# Fitting a helical minibinder to a fission yeast mitochondrial protein

The starting design is a 67-residue minibinder that lays two helices against its target, the mitochondrial NADH-ubiquinone oxidoreductase 24 kDa subunit homolog C11E3.12 from Schizosaccharomyces pombe.

Target: MKPIRFFKPENLQLAKAILARYPLRFQSAALVPLLDLAQRQHGTWIPPTAMYEIASLAGVSIDYVHSLILAYPNDFFWRPKKPRVRICNSWMCQQAAEEQGNSNWDSQCRSVATKYGFDVENTGCLGNCFQGPAMWINDKIYGVNTKEKLVDIMEALTQKKN

Starting binder: HKLEEIIVEIVNEIHYIIFDIIEKIIKKTKKKKKKKKKKIAKKIIKILYKISEIVNKIGMIIIDIIN

The two are predicted to dock like this:
């Protein structure tokens, strides 16, 4: 039975070219390049539908493909990471929030982030404390000093409006 | 085309659940020393991969019917 199509036509051609570099009895040697190609096409992870197409192309089982992804957890990801916010709790960021009249800034940030489905953590200095209260949303540092700005960022990142 | 994308999203969401269970079982099994419990865990993992394959096949059948 044919798997659900994942690769775009140009990437399917690349995948077949990668497989052609290996003998038919060693097509599994192409799995790492194929997984890399799938992750690059999808962005930051390899969805299950891509795993099934790769397994079909290379003539291997799905459990082999999934096990290979789990063996390289720093390189290959099989699901989107849960979004998270890391709020700087350094004394400089606390002082900046207090100077702006917002002594409960940490509580406000947690309330907003939780509403949009983000995990909230505290962190030390992020290297941006001079520019006011700092936070790390997913993998990017922001200087955010108003609830409205935080909501705008969260809506843009989740495509939700509240 | 929209309906196909919705079906693919549903199939992926079901797979995320199944693969998450498999990963949890693998992690728990690495901590167990008893050979019998490891053998049972391997059987469960094989069943979960078979269920995952059936979900993928059903998804493709539905997409074929729509197209």

The binder's first helix sets Tyr16 and Phe19 against the target's Pro48 and Trp78. Its second runs past the target's His66 and Tyr52 to the N-terminal loop. All structures and outcomes here are computed, not measured, with each change judged from a predicted interface. Each round alters the baseline, the best design so far.

## The aromatic contacts

Round 1 puts phenylalanine in place of Val8, which grazes the target's Ile4 and Thr49, and isoleucine in place of Phe19, which rests against its Pro48, Met51, His66 and Trp78. Would you expect a stronger or weaker binder?

Result: Far weaker, by prediction. The binder cannot be placed reliably. Branched isoleucine may fail to fill the ring's space, but either substitution could be responsible.

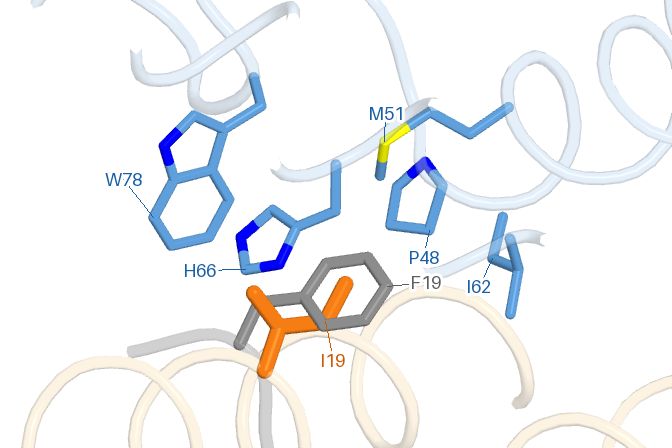
Isoleucine (orange) in place of Phe19 (gray), with the target's Pro48, Met51, His66 and Trp78 in blue. Only one of the repeated predictions is pictured each time, with dashes for its possible hydrogen bonds; the discussion ignores those that don't recur across predictions.

Round 2 tries tyrosine in place of Asp20, which forms a salt bridge with target Arg79, and arginine in place of Tyr49, which touches target Ile62, Asp63 and His66 and hydrogen-bonds to that histidine. Does affinity improve?

Result: No, predicted affinity drops steeply. No dependable arrangement emerges. Flexible, charged arginine may be a poor stand-in for a ring, though this round cannot separate the substitutions.

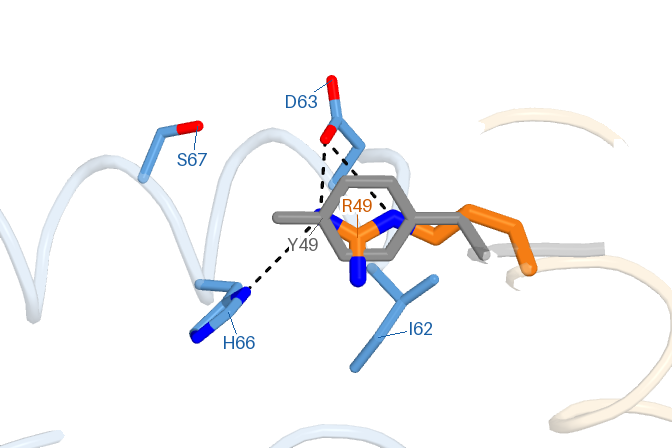
Arginine in place of Tyr49, near the target's Ile62, Asp63 and His66.

## Along the second helix

Round 3 puts tryptophan in place of Met60, which lies against the target's Pro3 and Ile4. Does this strengthen binding?

Result: No, modelled binding stays about the same, and methionine remains. Tryptophan meets target Lys2 and Ile4, while binder Lys46 gains a salt bridge to target Asp63. The extra bulk seems merely to trade one loop contact for another.

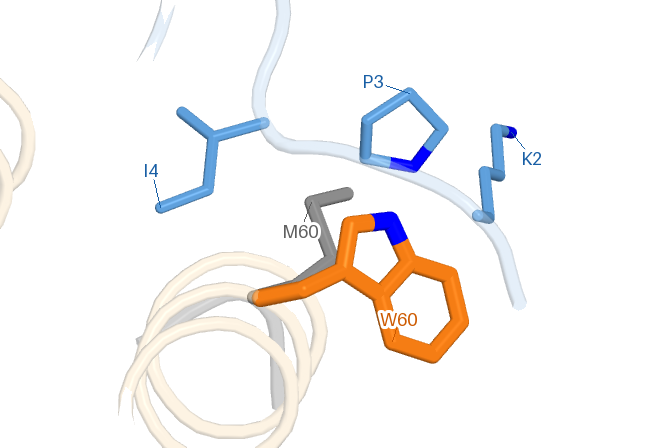
Tryptophan in place of Met60, beside the target's Lys2, Pro3 and Ile4.

Round 4 tries glutamine in place of Asn56, which leans on the target's Tyr52. Which direction does binding move?

Result: Upward in the prediction, so Gln56 joins the baseline. It still touches Tyr52. The target's Met1 switches partners from binder Lys57 to Met60, and binder Val11 and Glu53 lose some packing. The longer amide may fit more comfortably, but the contacts offer no clear explanation.

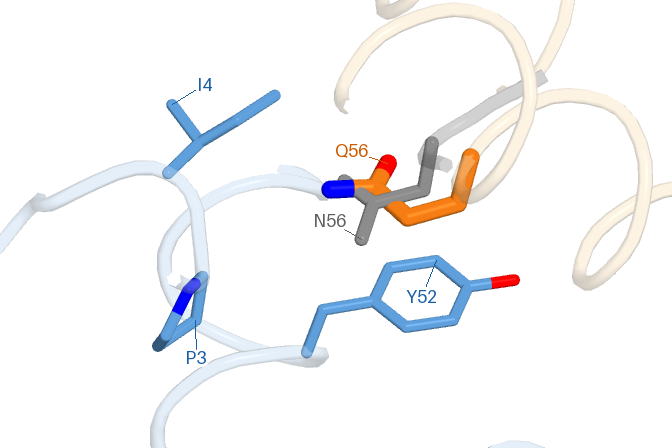
Glutamine in place of Asn56, with the target's Pro3, Ile4 and Tyr52.

Round 5 puts threonine in place of Tyr49, the ring contacting the target's Ile62, Asp63 and His66. Is this variant a stronger binder?

Result: No, it is predicted to be far weaker. The complex has no trustworthy geometry. Threonine keeps a hydroxyl but probably lacks the reach to bond with His66 or cover its neighbours.

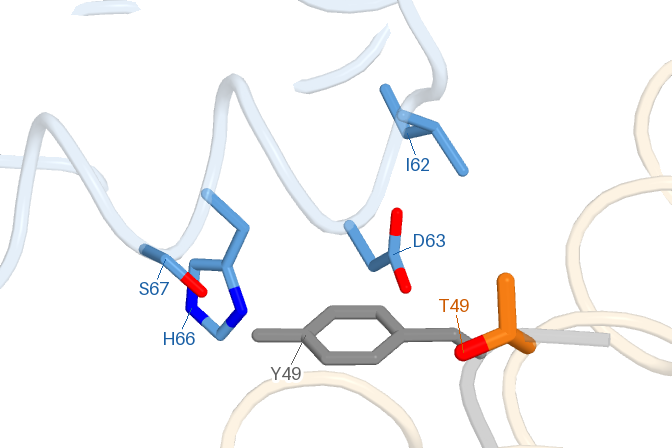
Threonine in place of Tyr49, near the target's Ile62, Asp63 and His66.

Round 6 combines isoleucine in place of Leu3, which has no lasting target contact, with aspartate in place of Ser52, which hydrogen-bonds to target Tyr52. Would you call the outcome stronger or weaker?

Result: Weaker, as modelled. Ile3 stays off the interface, and Asp52 keeps the bonds while pressing against Tyr52. However, binder Asn12 and Tyr16 lose their hydrogen bonds to target Thr49 and Trp45. A larger, charged group at position 52 may nudge the binder out of register, though Ile3 could contribute.

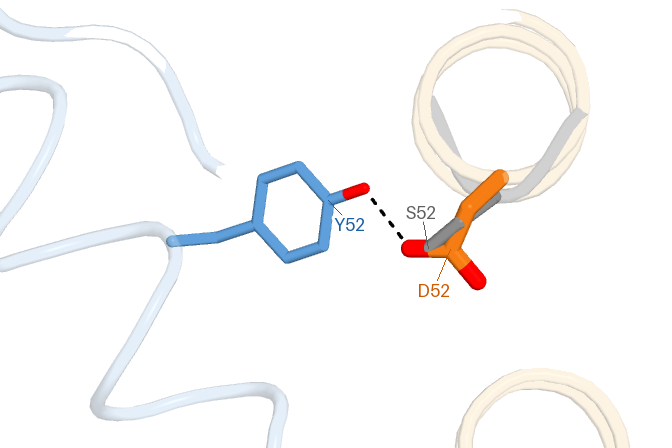
Aspartate in place of Ser52, beside the target's Tyr52.

## Around the target's Pro48

Round 7 puts phenylalanine in place of Tyr16 and leucine in place of Phe19. Both original rings touch target Pro48 and Trp78, among others, and Tyr16 hydrogen-bonds to target Trp45. Can you tell whether affinity improves?

Result: No, computed affinity falls sharply. Phe16 touches Trp45 but lacks the hydroxyl for that bond, Leu19 misses Pro48, and binder Asn12 lets go of target Pro48 and Thr49. Together, two conservative substitutions appear to loosen this patch.

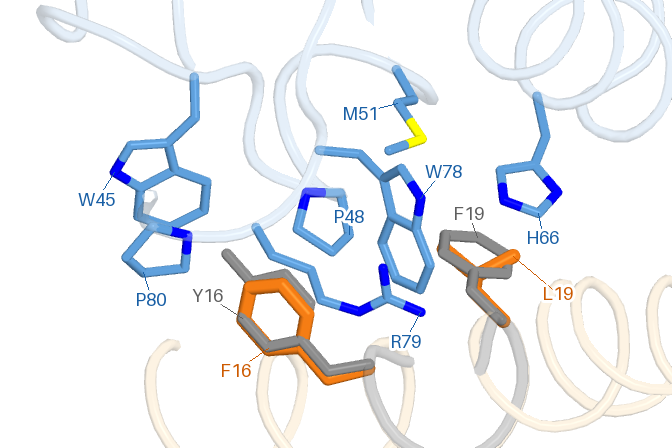
Phenylalanine in place of Tyr16 and leucine in place of Phe19, with the target's Trp45, Pro48, His66 and Trp78.

Round 8 tries serine in place of His1, which has no regular target partner, and asparagine in place of His15, which touches target Pro48 and Tyr52. Does the pair strengthen binding?

Result: Yes, predicted binding strengthens, and both enter the baseline. Ser1 remains free, and Asn15 touches only Pro48. Binder Phe19 and Lys57 pick up target Ile62 and Met1, although binder Tyr16 and Ser52 each lose a hydrogen bond. A smaller residue at position 15 may let the helices settle, but its effect is not isolated.

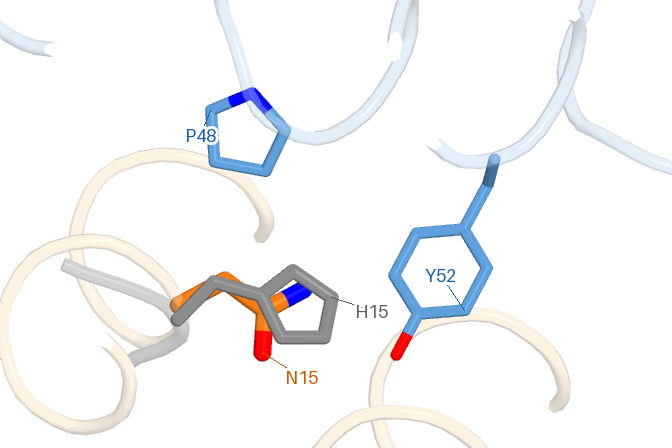
Asparagine in place of His15, with the target's Pro48 and Tyr52.

## The flanks of the interface

Round 9 puts leucine in place of Ile26, which skims target Leu70, and glutamate in place of Met60, now against target Lys2 and Ile4. Which way does binding move?

Result: Nowhere; the prediction stays about flat, and neither is kept. Leu26 remains marginal. Glu60 lies along the target's loop and hydrogen-bonds to the Ile4 backbone, but binder Glu23 loses its salt bridge to target Arg79. Gains and losses may cancel.

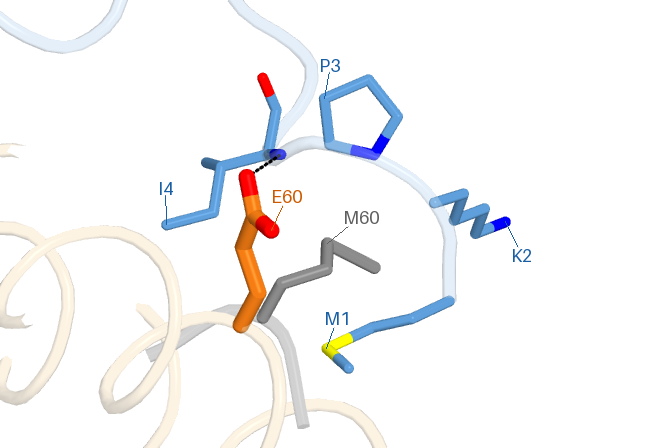
Glutamate in place of Met60, along the target's Met1, Lys2, Pro3 and Ile4.

Round 10 tries histidine in place of Val8, just within reach of target Ile4 and Thr49, and leucine in place of Lys57, which touches target Met1. Is this a stronger binder?

Result: No, it is expected to be weaker. His8 meets Ile4 and Leu57 retains Met1, but binder Met60 loses its hold on Ile4. Histidine may crowd the target's loop, though leucine could share the blame.

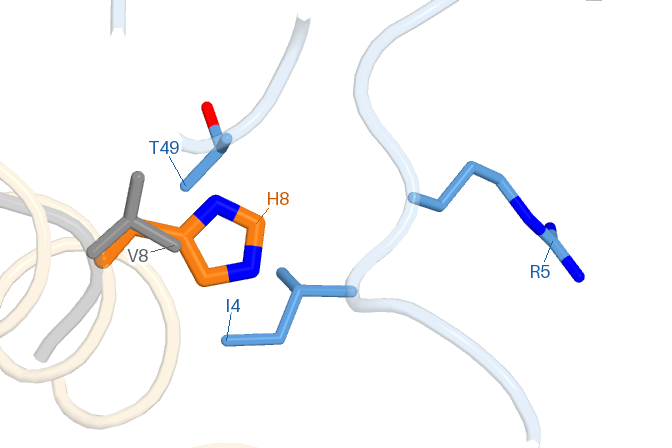
Histidine in place of Val8, near the target's Ile4, Arg5 and Thr49.

Round 11 puts tyrosine in place of Asp20, the salt-bridge partner of target Arg79, and valine in place of Lys57, the neighbour of target Met1. Would you expect stronger or weaker binding?

Result: Neither; predicted binding is comparable, and the baseline stands. Tyr20 rests against Arg79, and Val57 still reaches Met1. Ring packing may compensate for the lost charge pair, which points to Arg49 as the likelier culprit in round 2.

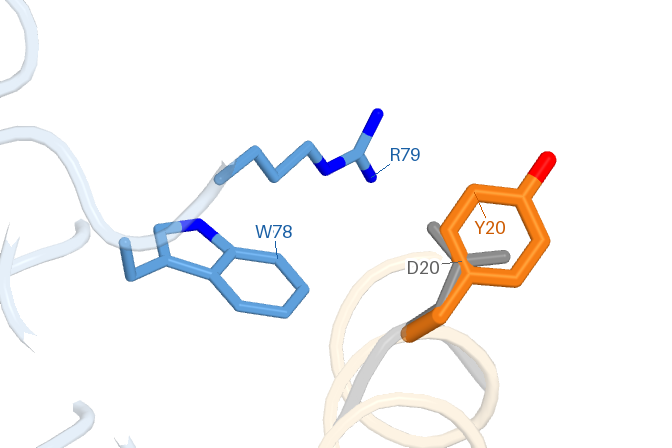
Tyrosine in place of Asp20, beside the target's Trp78 and Arg79.

## From the target's Tyr52 to its N-terminus

Round 12 tries methionine in place of Ser52, which hydrogen-bonds to target Tyr52. Does affinity improve?

Result: No, modelled affinity drops a long way. Methionine touches Tyr52 without the bond, and binder Glu23 slips off target Leu70. This spot seems to suit a small polar side chain, consistent with round 6.

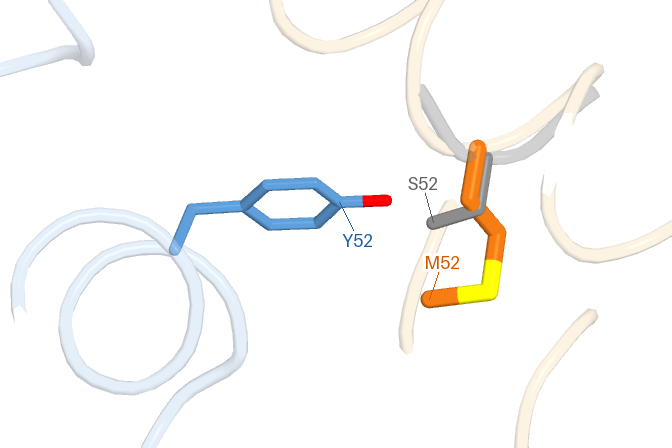
Methionine in place of Ser52, beside the target's Tyr52.

Round 13 pairs leucine in place of Ile26, at the fringe of target Leu70, with tryptophan in place of Met60, which contacts target Lys2 and Ile4. Does this strengthen binding?

Result: No, computed binding is about the same, so the baseline holds. Both positions keep their partners, and binder Gln56 adds contacts with target Met1 and Ile4. Position 60 again looks tolerant, with little to gain from bulk.

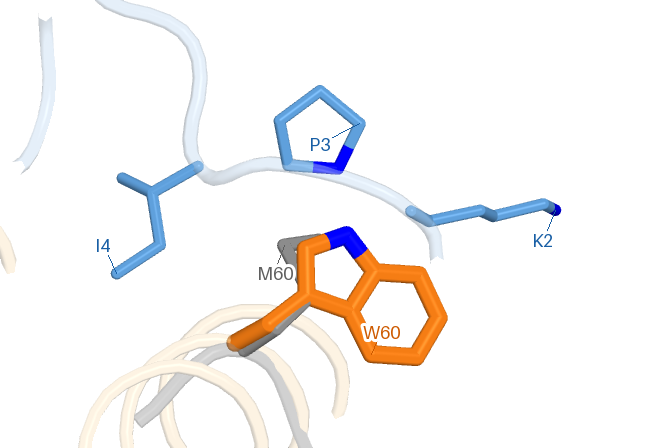
Tryptophan in place of Met60, with the target's Lys2, Pro3 and Ile4.

Round 14 puts phenylalanine in place of Lys57, which lies against target Met1. Which direction does binding move?

Result: Upward, by prediction, and Phe57 is kept. It still contacts Met1, and an aromatic face plausibly suits methionine's nonpolar, sulfur-bearing side chain better than lysine does. Binder Tyr16 regains its hydrogen bond to target Trp45, while binder Glu23 loses its salt bridge to target Arg79.

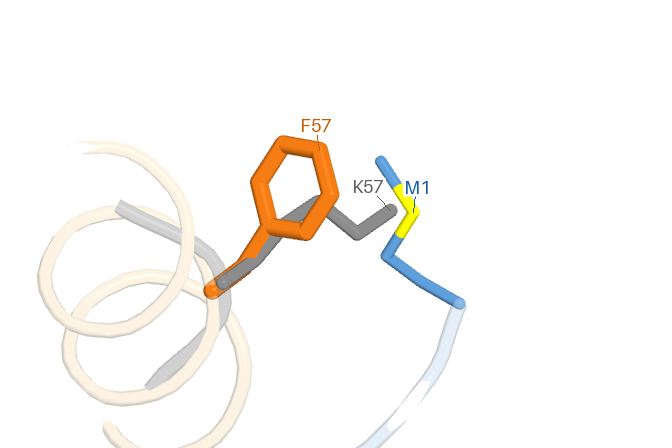
Phenylalanine in place of Lys57, beside the target's Met1.

## The whole interface

The best design carries Ser1, Asn15, Gln56 and Phe57. It is predicted to bind far better than the start, with a confidently modelled interface.

Final binder: SKLEEIIVEIVNEINYIIFDIIEKIIKKTKKKKKKKKKKIAKKIIKILYKISEIVQFIGMIIIDIIN

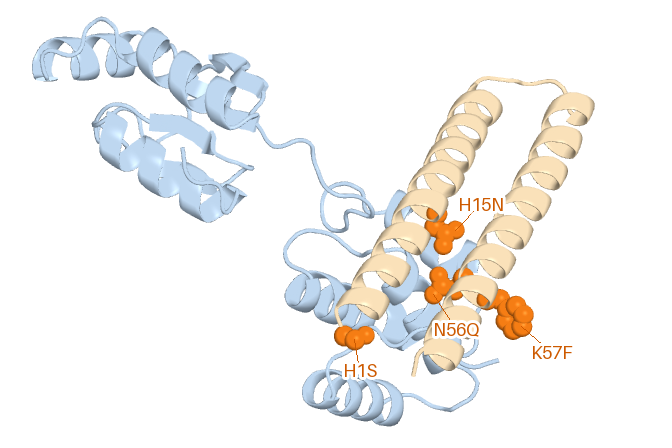
The final complex, with the target pale blue, the binder pale orange and side chains that differ from the start as orange spheres.

The predictions favor an aromatic core on the binder: Tyr49 against target His66, and Tyr16 and Phe19 around target Pro48 and Trp78, though those two rings are never changed alone. Near target Tyr52, they favor a small hydrogen-bonding serine at binder position 52, glutamine at 56 and, less certainly, asparagine at 15. Phenylalanine at 57 suits target Met1.

Binder positions 20, 26 and 60 appear to tolerate the alternatives tried. The predictions argue against replacing the core rings with nonaromatic side chains, against bulk or negative charge at position 52 and, tentatively, against large residues at position 8.